# A minibinder on the surface of a bacterial esterase

The binder covers a broad, largely hydrophobic surface of a bacterial esterase, made up of β-strands and the helices that flank them. The target sequence may represent just one domain of the enzyme.

Target: MNREYLRWYSQRLHRVMEMLVFGHAGAKVLVFPTRDGRFFEYEQLGLVASLADKIEAGQLQLYCIEGLATETFYAFHHHPAERIRRHSALEEYILNEVLPLMAAKNSHDCTIVHGCSLGAFQAASLFFRHPHLFRKLVAFPAATT

Starting binder, 69 residues: NDDEIVPGGFTKKKMREMKLAAELLVAEKVNEEETSDIAVIDKDGNTNEKGIRRFLRAARRFGVRFFLQ

Computed backbone of the complex, before any changes:
Amino acid sequence: MNREYLRWYSQRLHRVMEMLVFGHAGAKVLVFPTRDGRFFEYEQLGLVASLADKIEAGQLQLYCIEGLATETFYAFHHHPAERIRRHSALEEYILNEVLPLMAAKNSHDCTIVHGCSLGAFQAASLFFRHPHLFRKLVAFPAATT
Amino acid sequence: NDDEIVPGGFTKKKMREMKLAAELLVAEKVNEEETSDIAVIDKDGNTNEKGIRRFLRAARRFGVRFFLQ
């Protein structure tokens, strides 16, 4: 299956950001990692492999991003207002850098947001705040620690 | 043993649920009893009400821990 590693400097986050893209066509899935997971977590856990037949058939394309949990939700040495500001910056990164990249690679009109644990809350936040951009949410909250 | 930790730090139970959630990405229909721990909203009307309600309760508790401590 197609596997592409992407790396670029984010103007909105002021850091280098990384992503893995799996597949070539179909519904686009924005995948948030769990709290301690990096952009490669979904692959590392075998979840990409579990979808291999659907991805190879062109039914799904996965965009596995950095969730930046320790820099946003769990940056406990920062004031709550600063943590909220960092969460907003991550959202702007997704809306203005990630989604345009996804659209340029795949013109399919279905975009799904997906995450587990902390990633479930991040995906849901994006979905409910921007319902016109996403058709489907799949969120498994699990107890976050 | 559902409590056994697998590589990556997750329980076997959590990994099973994550695999189920991944399968729901392509599913046209949702079985509410089998997916009661997973929130699925599809604008084409395939929605898991039980999973959404459980998710919203969890999200409120997370928000309190994160923003109001």
């Amino acid at each position: 299956m197609n596997r592409e590693y992407l790396r670029w400097y984010s103007q909105r986050l002021h850091r280098v950001m990384e992503m893995l893209v799996f597949g070539h066509a179909g519904a686009k899935v924005l995948v948030f990692p769990t709290r301690d997971g990096r952009f490669f977590e979904y692959e590392q856990l075998g979840l990409v492999a579990s979808l291999a037949d659907k991805i190879e058939a062109g039914q799904l394309q996965l965009y596995c991003i950095e969730g930046l949990a320790t820099e946003t939700f769990y940056a406990f040495h920062h004031h709550p207002a600063e943590r909220i500001r960092r969460h907003s910056a991550l959202e702007e990164y997704i809306l203005n850098e990630v989604l345009p990249l996804m659209a340029a690679k795949n013109s399919h009109d279905c975009t799904i947001v997906h995450g587990c644990s902390l990633g479930a809350f991040q995906a849901a936040s994006l979905f409910f705040r921007h319902p016109h951009l996403f058709r489907k949410l799949v969120a498994f909250p699990a107890a976050t620690t | 043993n559902d409590d056994e930790i697998v590589p990556g730090g997750f329980t076997k139970k959590k990994m099973r649920e994550m695999k189920l959630a991944a399968e729901l990405l392509v599913a046209e229909k949702v079985n509410e009893e089998e997916t009661s721990d997973i929130a699925v909203i599809d604008k084409d009307g395939n929605t898991n009400e039980k999973g959404i309600r459980r998710f919203l309760r969890a999200a409120r508790r997370f928000g309190v821990r994160f923003f109001l401590q």

The binder's first helix lies across the target's Leu45, Leu47, Val138 and Phe140. A short binder strand pairs with the target's Leu137 and Ala139, and the second and third helices reach the target's Phe73, Ile84 and Phe121.

All structures and outcomes here come from computational prediction, not measurement. Each step makes one or two substitutions in the incumbent, the best design so far.

Step 1. The Val64Leu variant is predicted to bind more strongly than the starting design. In the binder's third helix, valine makes no consistent contact, whereas leucine reaches the target's Phe73 and Phe121. The longer aliphatic side chain probably fits against these rings, although neighboring contacts also rearrange. Leu64 is carried forward.

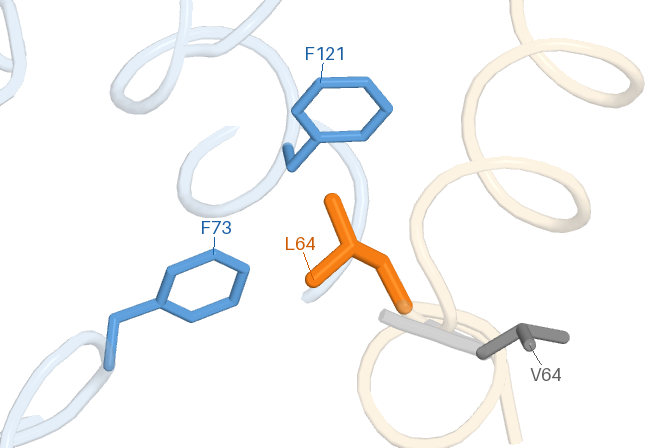
Val64Leu beside target Phe73 and Phe121, with the old binder overlaid on the new pose, the old side chain gray, the new one orange and target residues blue. Only one of the repeated predictions is pictured each time, with dashes for its possible hydrogen bonds; a bond that most other predictions lack is treated as absent in the text.

Step 2. Once Lys43Gln and Asp44Arg are made, the binder is expected to grip more loosely than the incumbent. In the loop after the binder's strand, glutamine preserves lysine's hydrogen bonds. Arg44, however, replaces a salt bridge to the target's Arg135 with a like charge, and binder Asp42 loses its bridge to target Lys136. Repulsion is a plausible cause, though neither substitution is isolated.

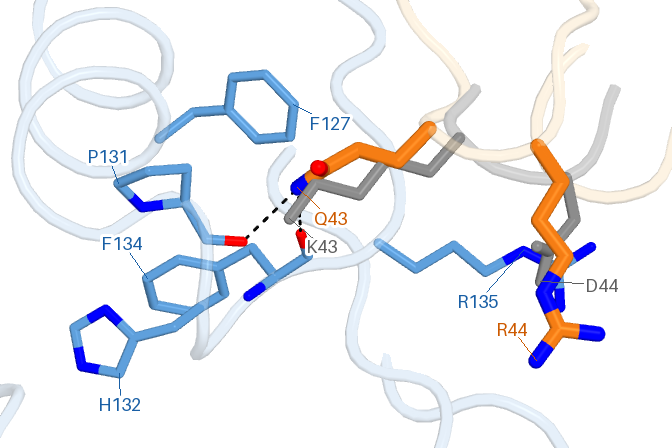
Lys43Gln and Asp44Arg with target Phe127, Pro131, Phe134 and Arg135.

Step 3. Ala21Arg, placed in the incumbent, shifts predicted binding very unfavorably. This first-helix alanine only grazes the target's His114, Val138 and Phe140. Arginine rests against Phe140, while binder Glu17 loses that ring and binder Phe55 loses target Pro141. The site appears ill suited to a long, charged side chain.

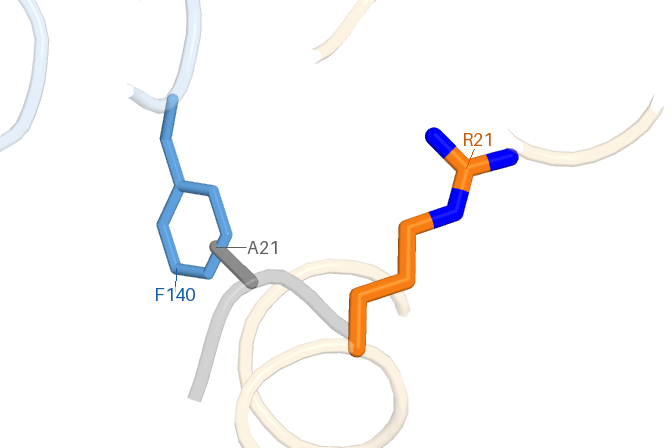
Ala21Arg beside target Phe140, with the old binder overlaid on the new pose.

Step 4. Phe55Tyr is predicted to come out behind the incumbent. From the second helix, phenylalanine sits among the target's Ala120, Phe121, Ala124, Ala139 and Pro141. Tyrosine loses Ala120 and Ala139, suggesting that this nonpolar pocket accommodates a hydroxyl poorly.

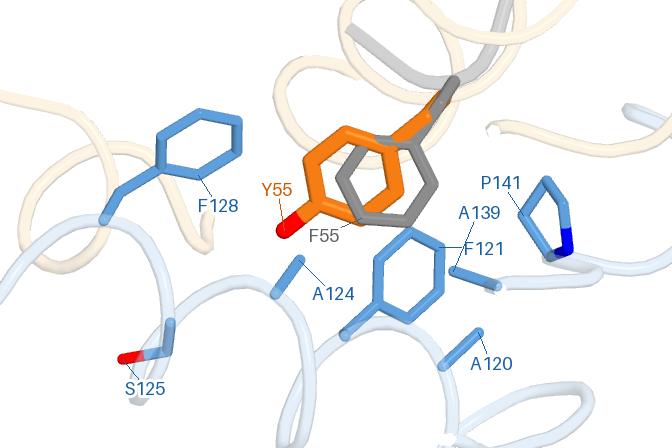
Phe55Tyr among target Ala120, Phe121, Ala124, Ala139 and Pro141.

Step 5. Following Ala21Lys, the modelled binding is much weaker. Like arginine, lysine settles on the target's Phe140, and binder Glu17 and Phe55 lose the same contacts as in step 3. The repetition argues for a small residue here, although these two substitutions cannot separate bulk from positive charge.

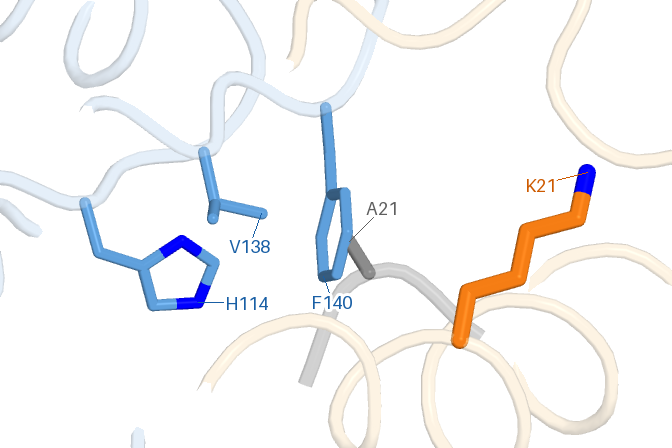
Ala21Lys with target His114, Val138 and Phe140.

Step 6. In predicted binding, the Asp42Pro variant is severely impaired. Aspartate in the binder's strand forms a salt bridge with target Lys136, which proline scarcely reaches. Binder Asp44 also loses target Arg135, and binder Lys43 its hydrogen bond to target Phe134. Besides removing a charge, proline probably constrains the backbone and disturbs the following loop.

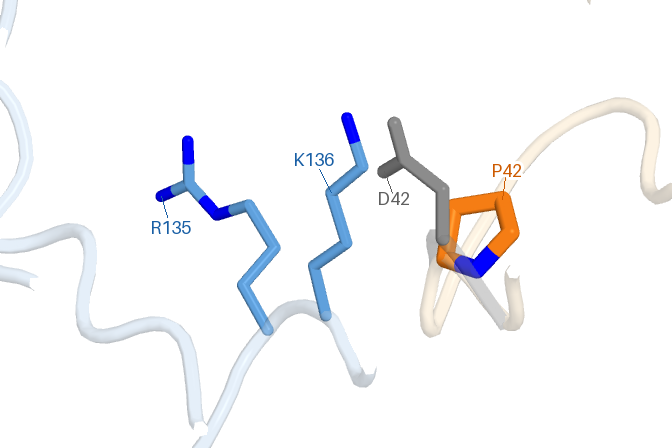
Asp42Pro beside target Arg135 and Lys136.

Step 7. The Lys43Glu variant is computed to bind less strongly than the incumbent. Lysine hydrogen-bonds to the backbone of the target's Pro131 and Phe134. Glutamate loses these bonds while retaining the main-chain pairing with target Arg135, and binder Asp42 loses its salt bridge. A carboxylate cannot donate hydrogen bonds to carbonyls, which may explain part of the cost.

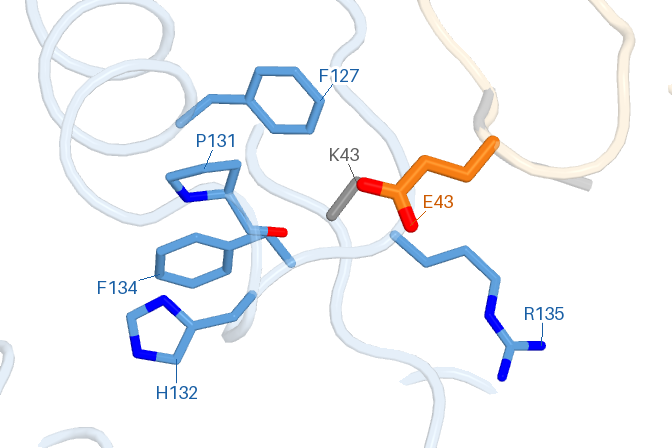
Lys43Glu with target Pro131, Phe134 and Arg135.

Step 8. With Leu25Phe and Ala27Gly made, the expected grip is far looser than the incumbent's. In the first helix, Leu25 nestles against the target's Val29, Leu60, His114 and Val138, and phenylalanine adds target Ile112. Binder position 27, in the next loop, only brushes target Lys136 before and after. Crowding by the ring or flexibility from glycine could be responsible.

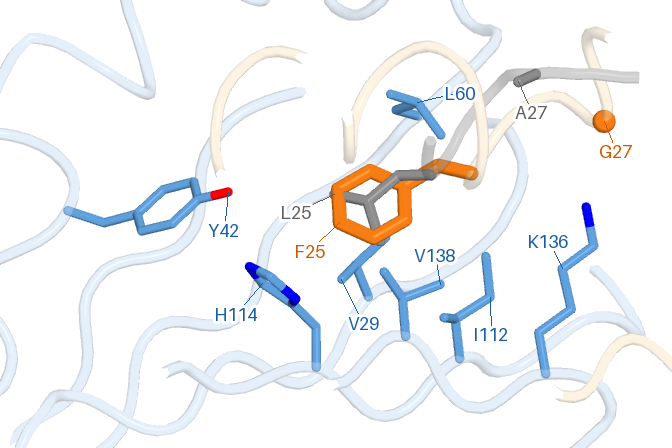
Leu25Phe and Ala27Gly with target Val29, Leu60, Ile112, His114, Lys136 and Val138.

Step 9. Lys43Asn and Phe66Tyr together shift computed binding sharply for the worse. The shorter asparagine keeps the hydrogen bond to target Phe134 but misses Pro131, and binder Asp42 again loses its salt bridge. In the third helix, tyrosine largely gives up phenylalanine's contact with target Ile84. Either site may contribute.

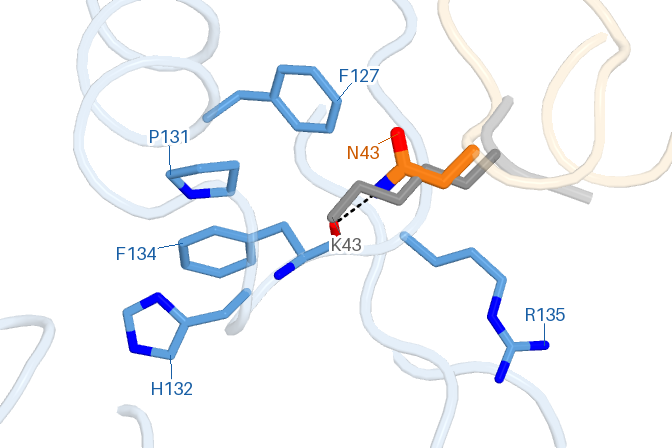
Lys43Asn with target Pro131, Phe134 and Arg135.

Step 10. Tested alone, Leu25Phe is predicted to finish far behind the incumbent, so the glycine of step 8 is not needed for a large loss. The ring keeps leucine's partners and adds the target's Leu51 and Ile112, but binder Glu17 leaves target Phe140 and binder Phe66 leaves target Ile84. An oversized residue may gain local contacts at the expense of the wider fit.

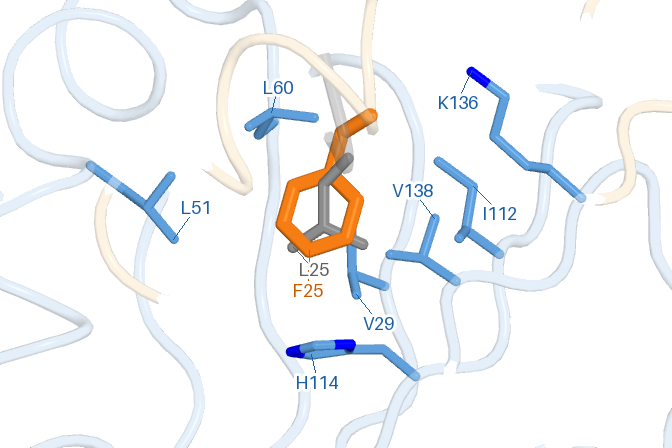
Leu25Phe among target Val29, Leu51, Leu60, Ile112, His114 and Val138.

Step 11. After Met18Gln and Lys43Trp, the design is expected to bind much more weakly. Met18, in the first helix, spans the target's Leu47, Cys116 and Phe140, whereas polar glutamine retains only Leu47. Tryptophan gains target Phe127 but forfeits the hydrogen bond to target Pro131. Lost hydrophobic packing and lost hydrogen bonding may both matter.

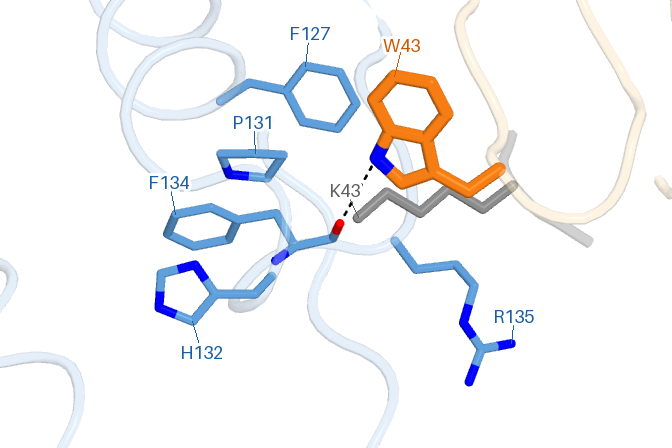
Lys43Trp with target Phe127, Pro131, Phe134 and Arg135.

Step 12. For the variant carrying Glu17Gln and Phe67Leu, predicted binding is improved. Glutamine keeps the first helix's contact with target Phe140 while shedding a charge. In the third helix, leucine exchanges target Phe73 for Phe121, retaining target His87 and a backbone hydrogen bond to target Ser125. Either neutrality beside a ring or a better aliphatic fit could account for the gain. Both substitutions join Leu64 in the incumbent.

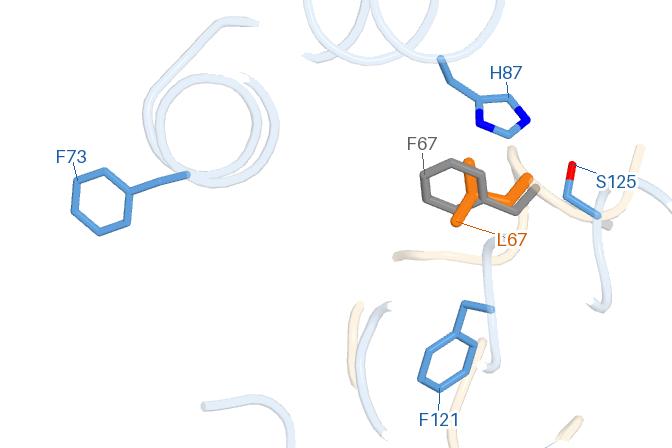
Phe67Leu with target Phe73, His87, Phe121 and Ser125.

Step 13. The Glu23Lys variant is modelled as binding about as strongly as the incumbent. This first-helix glutamate just skims target Leu51, and lysine finds no lasting partner. The position seems peripheral enough to tolerate charge reversal, and the incumbent stays.

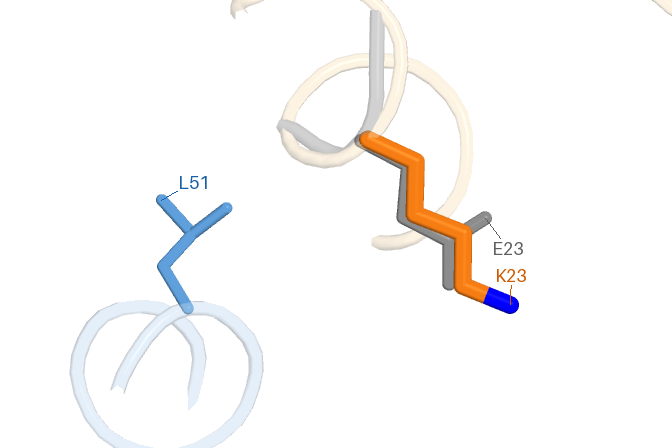
Glu23Lys near target Leu51.

Step 14. Once Lys14Arg and Asp42Leu are introduced, the predicted hold on the target is far looser. First-helix position 14 touches the target only lightly with either side chain. Leu42 still lies against target Lys136 but cannot form a salt bridge, and binder Phe10, Met15 and Met18 each lose some packing. The missing bridge echoes step 6, though the arginine may share responsibility.

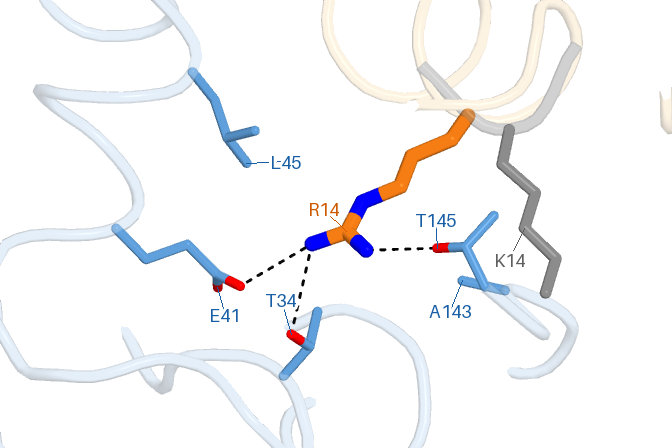
Lys14Arg with target Thr34, Glu41, Leu45, Ala143 and Thr145.

Step 15. Leu25Ile and Ala59Pro, placed in the incumbent, shift modelled binding unfavorably. Isoleucine keeps all of leucine's partners, while proline loses alanine's contact with target Phe121 and may distort the binder's second helix. Proline is a plausible cause, but a cost from isoleucine's different branching cannot be excluded.

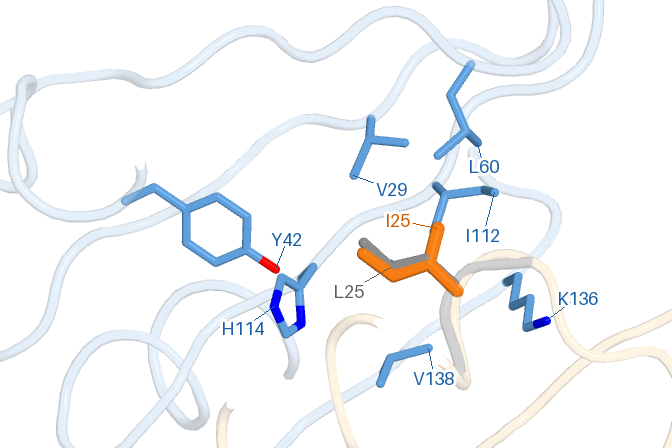
Leu25Ile among target Val29, Leu60, His114, Lys136 and Val138.

Step 16. Lys43Val with Phe66Tyr is expected to come out behind the incumbent. Valine keeps the main-chain pairing with target Arg135 but has no side-chain donor for target Pro131 or Phe134. Tyrosine holds target Ile84 and loses Arg83. As in step 9, the two effects cannot be separated.

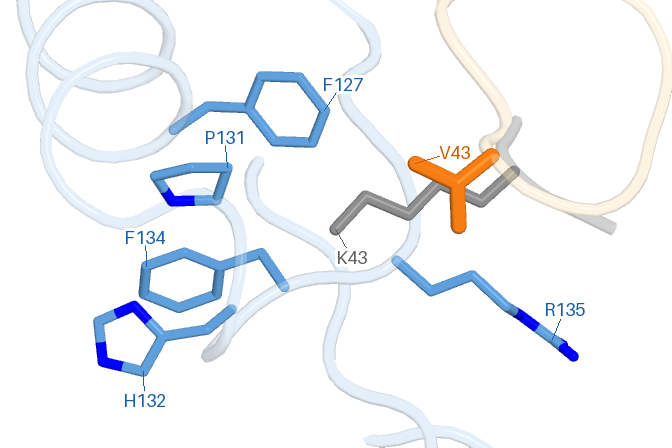
Lys43Val with target Pro131, Phe134 and Arg135.

The best design is the incumbent from step 12, carrying Glu17Gln, Val64Leu and Phe67Leu. It is predicted to bind far better than the starting design, and its interface is modelled with confidence.

Final binder: NDDEIVPGGFTKKKMRQMKLAAELLVAEKVNEEETSDIAVIDKDGNTNEKGIRRFLRAARRFGLRFLLQ

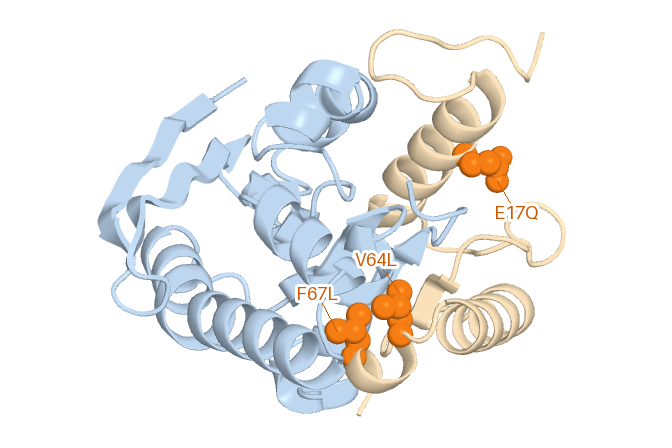
The final complex, with the target pale blue, the binder pale orange and the side chains from Glu17Gln, Val64Leu and Phe67Leu as orange spheres.

Against this target, the predictions favor hydrophobic side chains of well-matched size. Binder Met18 covers target Leu47 and Phe140, binder Leu25 fits beside target Val29 and Val138, and binder Phe55 occupies the pocket around target Ala124. Leucine at binder position 64 extends the packing on target Phe121. Gln17 and Leu67 are favored in the binder as a pair, with their separate contributions unknown.

The predictions also favor preserving the polar edge of the interface. There, binder Ala39 and Ile41 pair with the target's strand, and aspartates at binder positions 42 and 44 meet target Lys136 and Arg135. Lysine at binder position 43 donates hydrogen bonds to the target's backbone, and every variant replacing it falls behind.

The clearest things to avoid in the binder are long cationic residues at 21, phenylalanine at 25, proline at 42, glutamate at 43 and tyrosine at 55. Glutamine at 18, leucine at 42, arginine at 44, proline at 59 and tyrosine at 66 are also suspect, though the evidence comes only from paired substitutions.